Engineer: The target is the bacterial protein YunG: MISSSEENIKEFQNILYKCWSINSSSKWTSNNPANGQCGVTSLVVNDFFGGDILKTKTLEGWHYYNRIEDNRFDFTDSQFLEKPMYLDILSNREEAFSDTNTEQYEYLRSRIKEYYSNM

The starting binder is a nanobody: QVQLVESGGGMVQPGGSLRLSCAASGFTVDRYLMSWVRRAPGKGPEWVSVIAAYIDITSYADSVEGRFTISRDNAKNTLYLQMNSLKPEDTALYYCARGGGIFSIKGIKYWGQGTQVTVSS

Predicted complex (target, then binder):
């Protein structure tokens, strides 16, 4: 039995909104919590769900997002007034990490892990 | 072609232990979120445990936490469920699954055939 994963993605999206902060991106604001979060978020999504990291070119540089089970997911698209033109260029963790740093990445991963992990 | 084949089920007394295995082919288990799901007699599917794709972050249903351990062996491309302190209510057909959510079976696209676990006196 195969069913849509939209509910799982929506749950994860809601958790991201709760976890994004100035500590995961210096561009964060309460009015635009996804701002500057694309590299760090693509890495954490990849940590949990696997799949591919993708990229596309925007006016401000490279924008990172995910492909999970052959579907595109841009968890930080709310930072944009209009959706980017998605080129779906294959990227990797090293490139996405260049868009963030260890402190921001570990912060976001830890906040998400607290919702999901157990010992 | 994605295939998942479960094994290791059987009959045990309450308090016993079993280790389930799930041999995967067509993909590598460390690149995907992997889950164990069970179906007890007369009930629908119930999420049991999940392991994240690239890191060893795991989660468990409340009913099994502290007793069950999910793990994987990337060299053998195999997922495991170590089940300790088994109870009669753990009796079910256990499935290995790829995809879905951390606490949910929704969106699971690939399932194995299942392996039966029966816990009775």
């Amino acid at each position: 039995m195969i069913s849509s994963s939209e509910e799982n993605i929506k749950e994860f999206q809601n958790i991201l909104y709760k976890c994004w902060s100035i500590n995961s991106s210096s561009k964060w604001t309460s009015n635009n919590p996804a701002n500057g979060q694309c590299g760090v978020t693509s890495l954490v999504v990849n940590d949990f769900f696997g799949g591919d990291i993708l990229k596309t070119k925007t006016l401000e540089g490279w924008h990172y997002y995910n492909r999970i089970e052959d579907n595109r997911f841009d968890f930080t698209d709310s930072q944009f007034l209009e959706k980017p033109m998605y080129l779906d260029i294959l990227s990797n963790r090293e490139e996405a990490f260049s868009d963030t740093n260890t402190e921001q990445y570990e912060y976001l991963r830890s906040r998400i892990k607290e919702y999901y992990s157990n010992m | 072609q994605v295939q998942l084949v479960e094994s290791g089920g059987g009959m045990v007394q309450p308090g016993g232990s079993l280790r389930l295995s799930c041999a995967a082919s067509g993909f590598t288990v460390d690149r995907y979120l992997m889950s164990w799901v069970r179906r007890a007699p007369g009930k629908g599917p119930e999420w049991v445990s999940v392991i994240a794709a690239y890191i060893d972050i795991t989660s468990y249903a409340d009913s099994v936490e502290g007793r069950f351990t999910i793990s994987r062996d990337n060299a053998k491309n195999t997922l495991y469920l170590q089940m300790n302190s088994l109870k009669p209510e753990d009796t079910a057909l256990y499935y290995c699954a790829r995809g879905g959510g951390i606490f949910s079976i929704k969106g699971i696209k690939y399932w194995g055939q299942g392996t039966q676990v029966t816990v009775s006196s």

Where do they meet?

Analyst: The site centres on target D47, F48 and F49, flanked by helices carrying N8, I9, R109, K113 and Y116 and by the stretch from I68 to F73. Numbering is sequential along each chain, without an antibody scheme. All structures and effects are computed, not measured.

Engineer: Binder K109, in CDR3, grazes target E69. Can the K109→D variant out-bind the starting sequence?

Analyst: No, it is predicted to fall short. No reliable pose emerges, but an acid may be repelled by target E69 and D70.

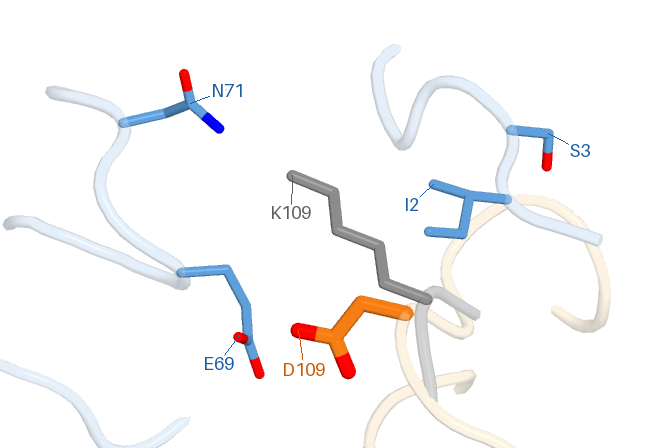
K109→D laid onto the earlier pose near target I2, S3, E69 and N71, with the old side chain gray, the new one orange and target residues blue. These views use one predicted model apiece and draw its polar contacts as dashes; the text goes by what most predictions agree on, which may be fewer bonds.

Engineer: A52 in CDR2 rests on target F48. What's the binding outcome of A52→L?

Analyst: A predicted reduction, with no dependable pose. There is probably too little room for leucine.

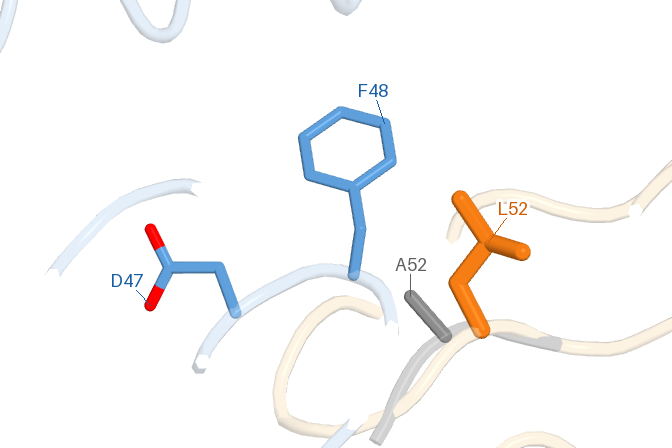
A52→L beside target D47 and F48.

Engineer: G101 in CDR3 brushes target N8. What consequence does G101→M have?

Analyst: Predicted binding becomes much stronger, and this design becomes the parent sequence. M101 makes a backbone hydrogen bond to target N8 and lies against F49, Y116 and M119, likely filling hydrophobic space that glycine leaves empty. Binder I102 also gains target I9 and F75, while binder F103 gains target E69.

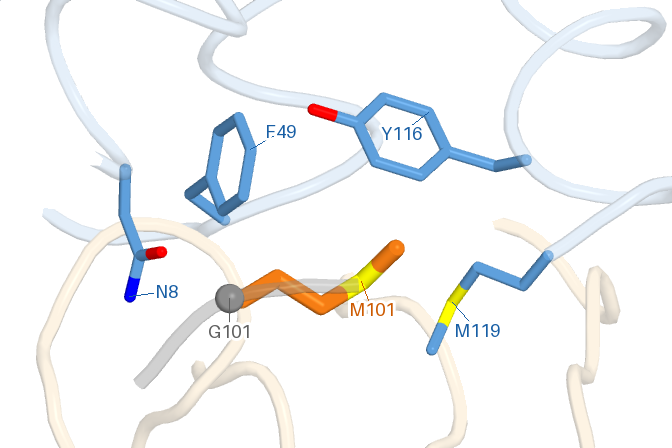
G101→M with target N8, F49, Y116 and M119.

Engineer: R31 in CDR1 shares a backbone hydrogen bond with target G51. Can R31→S out-bind the parent sequence?

Analyst: Yes, it is predicted to, so the parent now carries both mutations. Serine only skims target F49, G50 and G51, but binder L33, Y54 and I57 gain contacts with target F48, R109 and Y116 respectively. Some CDR3 contacts go. A smaller residue may let the neighbouring loops settle better.

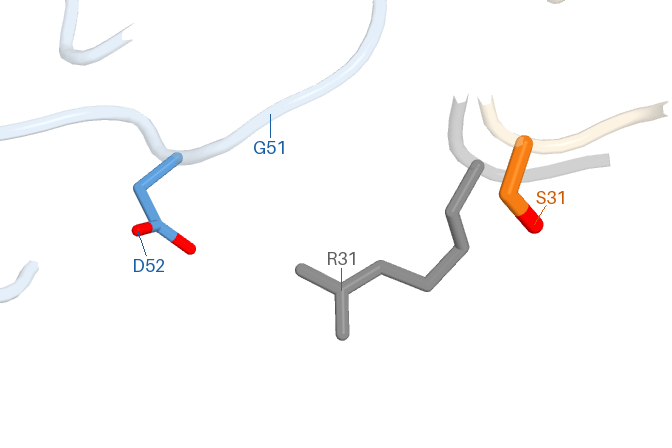
R31→S near target G51 and D52.

Engineer: Binder A53 hydrogen-bonds to target F48, backbone to backbone. What's the outcome of A53→Q?

Analyst: A large predicted reduction, without a trustworthy pose. Backbones this close probably leave no space for glutamine.

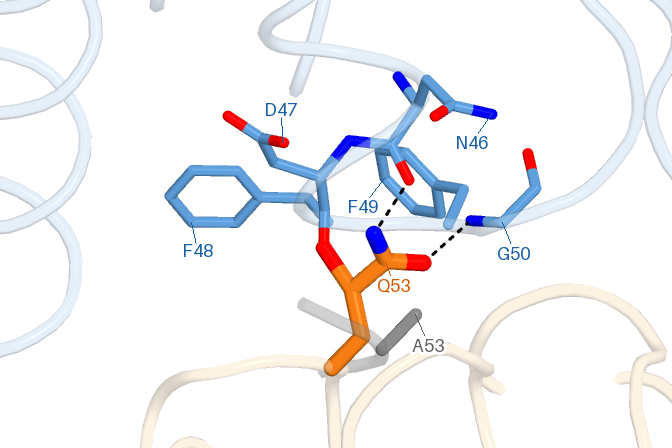
A53→Q beside target N46 through G50.

Engineer: Binder G100 lightly contacts target F49. What does G100→A do to binding?

Analyst: It becomes far weaker in the prediction. Alanine holds no stable contact, binder L33 and M101 leave target F48, and L33 loses its backbone bond to target F49. The loop may need a conformation that glycine permits.

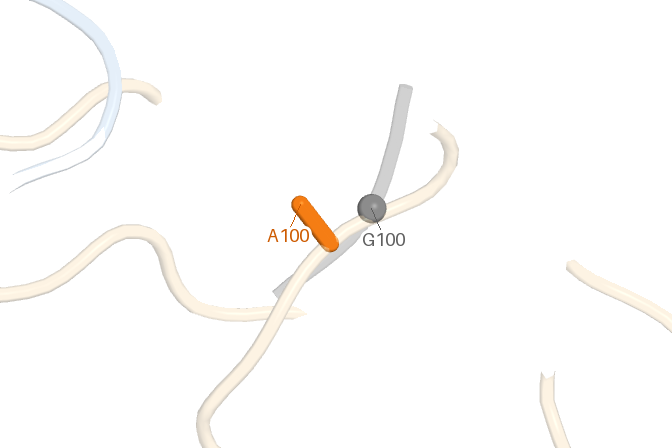
G100→A, with no target residue close enough to draw.

Engineer: Binder S31 skims target F49 through G51. Can S31→L beat the parent?

Analyst: No, its predicted binding is weaker. The backbone bond to target G51 returns, but binder L33 and M101 lose target F48, and binder Y54 loses target R109. Like arginine, leucine may favor that bond at the expense of better seating elsewhere.

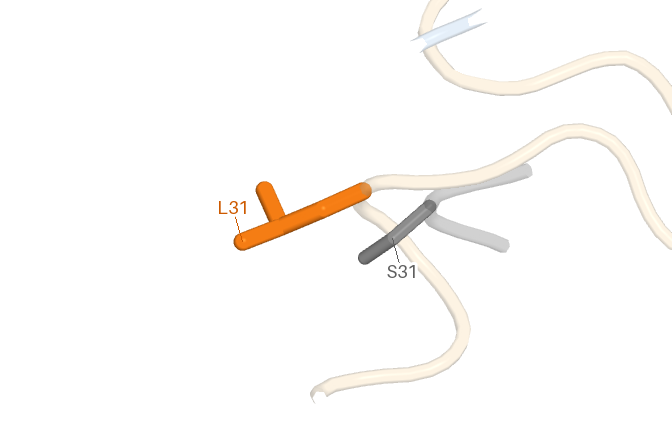
S31→L, with no target residue within drawing distance.

Engineer: Binder I102 sits against target I9, F49 and F73. What's the binding outcome of I102→W?

Analyst: A large computed reduction. The pose shifts, tryptophan lands on target F48 and Y116, and binder L33 and Y54 lose their backbone bonds to target F49 and R109. The ring seems too big for the original spot.

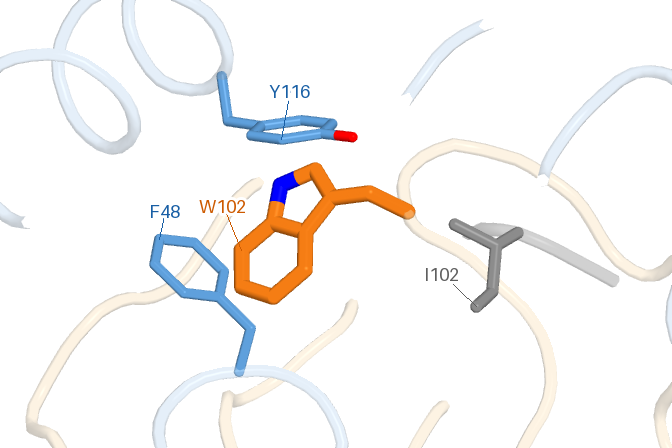
I102→W with target F48 and Y116, the old binder laid onto the new pose.

Engineer: I55 in CDR2 contacts target D47, F48 and R109, with a backbone bond to D47. What consequence does I55→L have?

Analyst: Predicted binding becomes much weaker. Leucine still meets target D47 and F48, but loses R109 and the backbone bond as the pose moves. Isoleucine's branching next to the backbone may matter more than hydrophobicity alone.

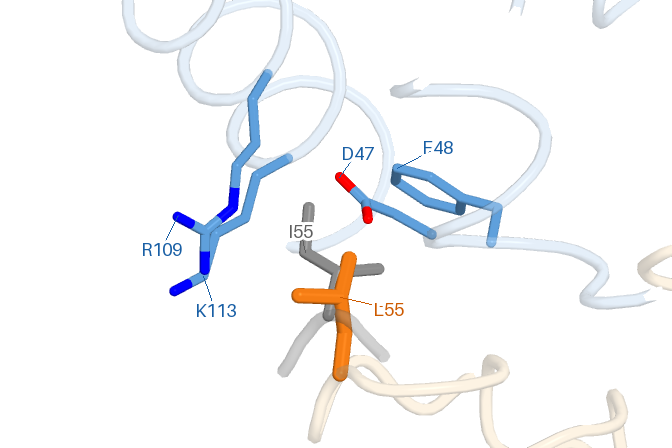
I55→L among target D47, F48, R109 and K113.

Engineer: Binder D56 forms a salt bridge with target K113. Can D56→G out-bind the parent sequence?

Analyst: No, it is predicted to fall far short. Glycine makes no lasting contact, and binder L33 and Y54 each lose a backbone bond. Both the missing charge and a looser loop could contribute.

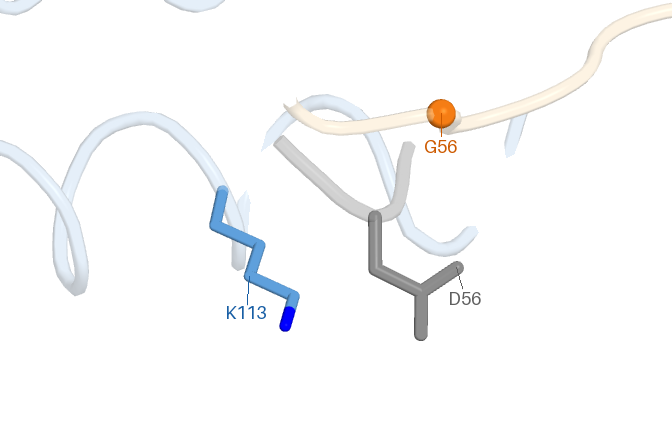
D56→G beside target K113.

Engineer: Back at binder I102, against target I9, F49 and F73, what's the outcome of I102→S?

Analyst: No meaningful predicted shift, so isoleucine stays. Serine keeps only target F49, while binder I55 and M101 gain packing on target K113 and N8. Isoleucine's extra contacts appear dispensable, or are compensated.

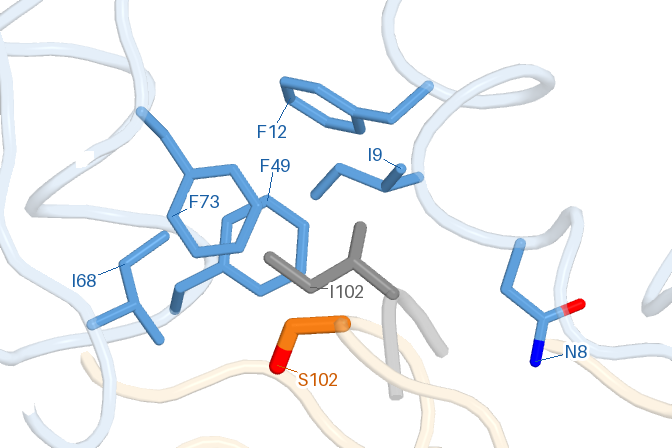
I102→S among target N8, I9, F12, F49, I68 and F73.

Engineer: Binder F103 lies across target I68, E69, N71 and F73. How does F103→R affect binding?

Analyst: It is expected to weaken. The pose changes, leaving arginine just brushing target N8. A flexible, charged chain probably cannot replace a flat nonpolar ring here, even beside an acid.

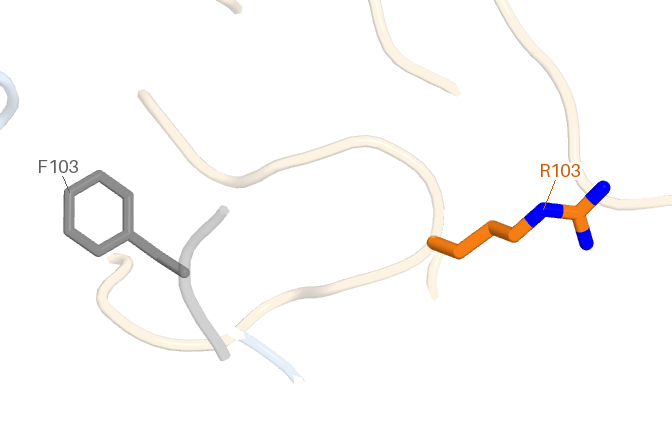
F103→R, the old binder laid onto the new pose, with no target residue close enough to draw.

Engineer: At that same patch, can F103→H out-bind the parent?

Analyst: No, it falls short in the prediction. The binder shifts, histidine only grazes target E11 and M119, and binder M101 loses target Y116. A smaller, more polar ring apparently cannot hold the patch.

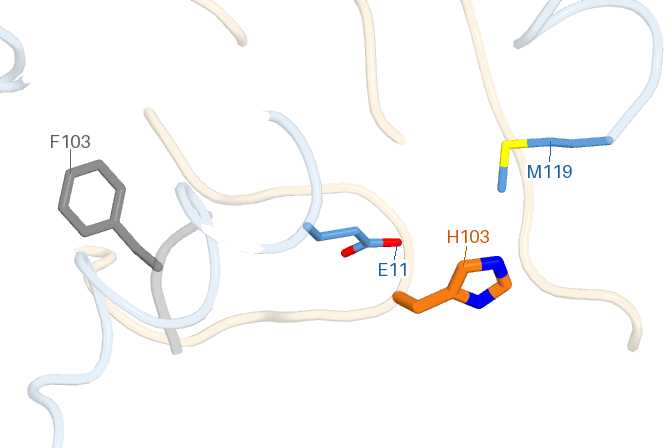
F103→H near target E11 and M119, the old binder laid onto the new pose.

Engineer: Binder I55 touches target D47, F48 and R109. What's the binding outcome of I55→W?

Analyst: A large predicted reduction. Tryptophan adds target V44, I112 and K113 but loses the backbone bond to D47. Binder Y54, D56 and I57 each lose an interaction too, suggesting that the bulk disturbs its neighbours.

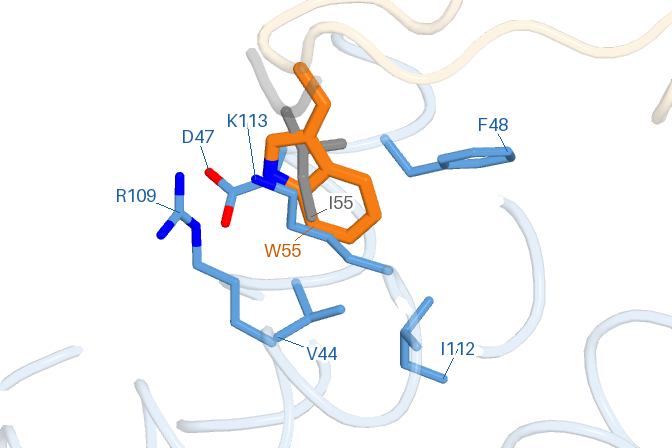
I55→W among target V44, D47, F48, R109, I112 and K113.

Engineer: What consequence does I102→F have, where isoleucine meets target I9, F49 and F73?

Analyst: Modelled binding becomes far weaker. Phenylalanine keeps those partners and adds target N8, F12 and F75, yet binder L33 and Y54 each lose a backbone bond. As with tryptophan, fitting a large ring here seems to unseat the other loops.

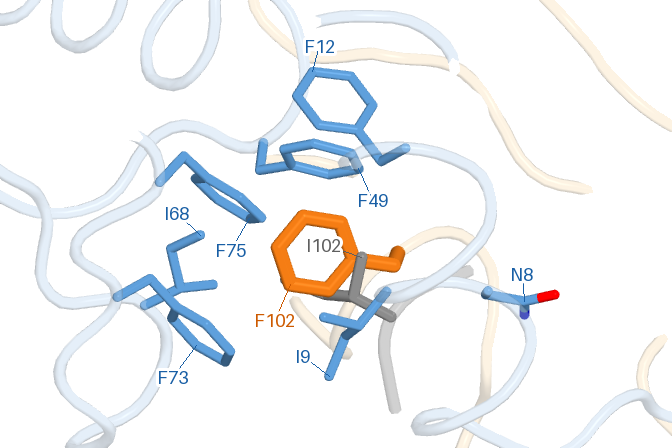
I102→F among target N8, I9, F12, F49, I68, F73 and F75.

Engineer: R98 in CDR3 has a salt bridge with target E69. Can R98→Q out-bind the parent sequence?

Analyst: No, it is predicted to bind less well. Neutral glutamine hardly reaches target E69, so the lost charge pair is the likely cause.

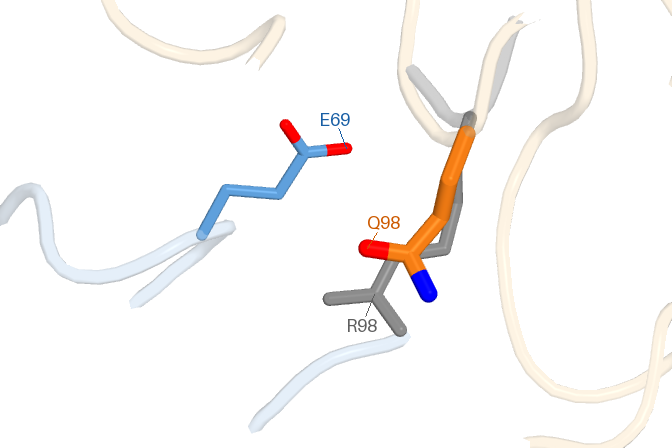
R98→Q beside target E69.

Engineer: What's the outcome of I55→A, at the contact with target D47, F48 and R109?

Analyst: A predicted reduction. Alanine keeps the backbone bond to target D47 but gives up the packing. Keeping that bond may explain why it costs less than leucine or tryptophan.

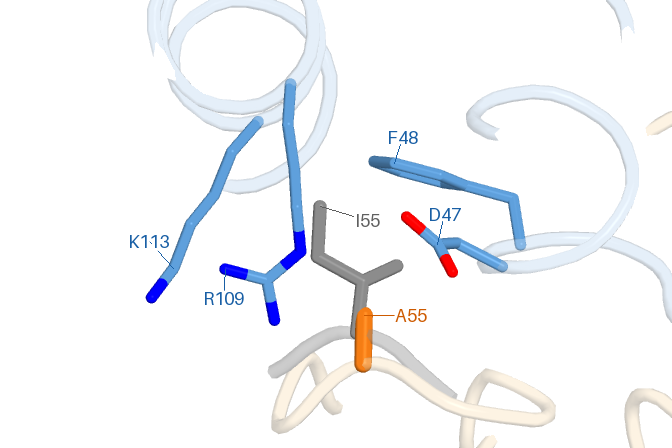
I55→A with target D47, F48, R109 and K113.

Engineer: Binder Y54 leans on target D47 and makes backbone bonds to D47 and R109. What consequence does Y54→F have?

Analyst: Essentially none; predicted binding is unchanged, and tyrosine stays. Phenylalanine makes the same contacts, so the hydroxyl appears unnecessary.

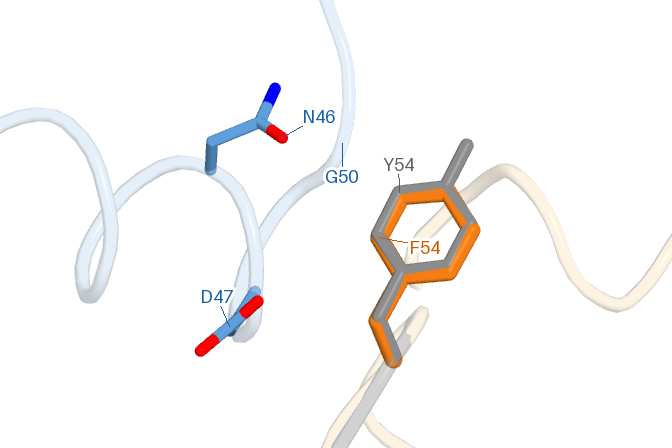
Y54→F near target N46, D47 and G50.

Engineer: Which design is best overall?

Analyst: The one carrying G101→M and R31→S, predicted to bind far better than the start, with a moderately confident interface: QVQLVESGGGMVQPGGSLRLSCAASGFTVDSYLMSWVRRAPGKGPEWVSVIAAYIDITSYADSVEGRFTISRDNAKNTLYLQMNSLKPEDTALYYCARGGMIFSIKGIKYWGQGTQVTVSS

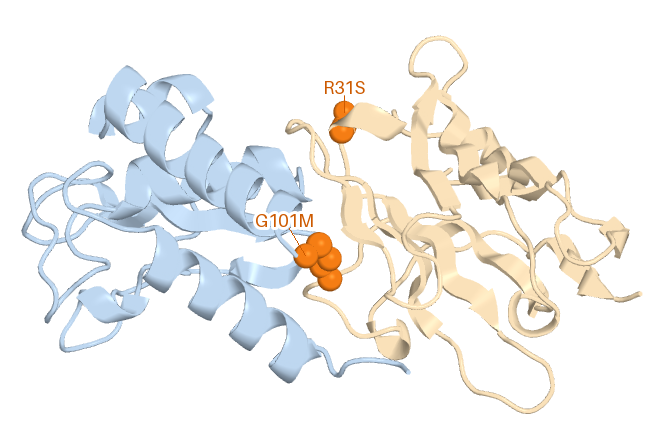
The final complex, with the target pale blue, the binder pale orange and the G101→M and R31→S side chains as orange spheres.

Engineer: What does this target want from a binder?

Analyst: The predictions favor hydrophobic cover around target F48 and F49 from binder L33, I55, I57 and M101, anchored by backbone bonds from CDR1 and CDR2 to target D47 through F49. On the binder, they favor methionine at 101, isoleucine at 55, phenylalanine at 103, and small residues at 31, 52, 53 and 100. They also favor keeping binder D56, R98 and K109 opposite target K113, E69 and D70.

Binder position 54 tolerates phenylalanine and 102 tolerates serine. Avoid large aromatics at 55 and 102: even when they touch more of the target, the modelled interface loses backbone bonds elsewhere and predicted binding drops.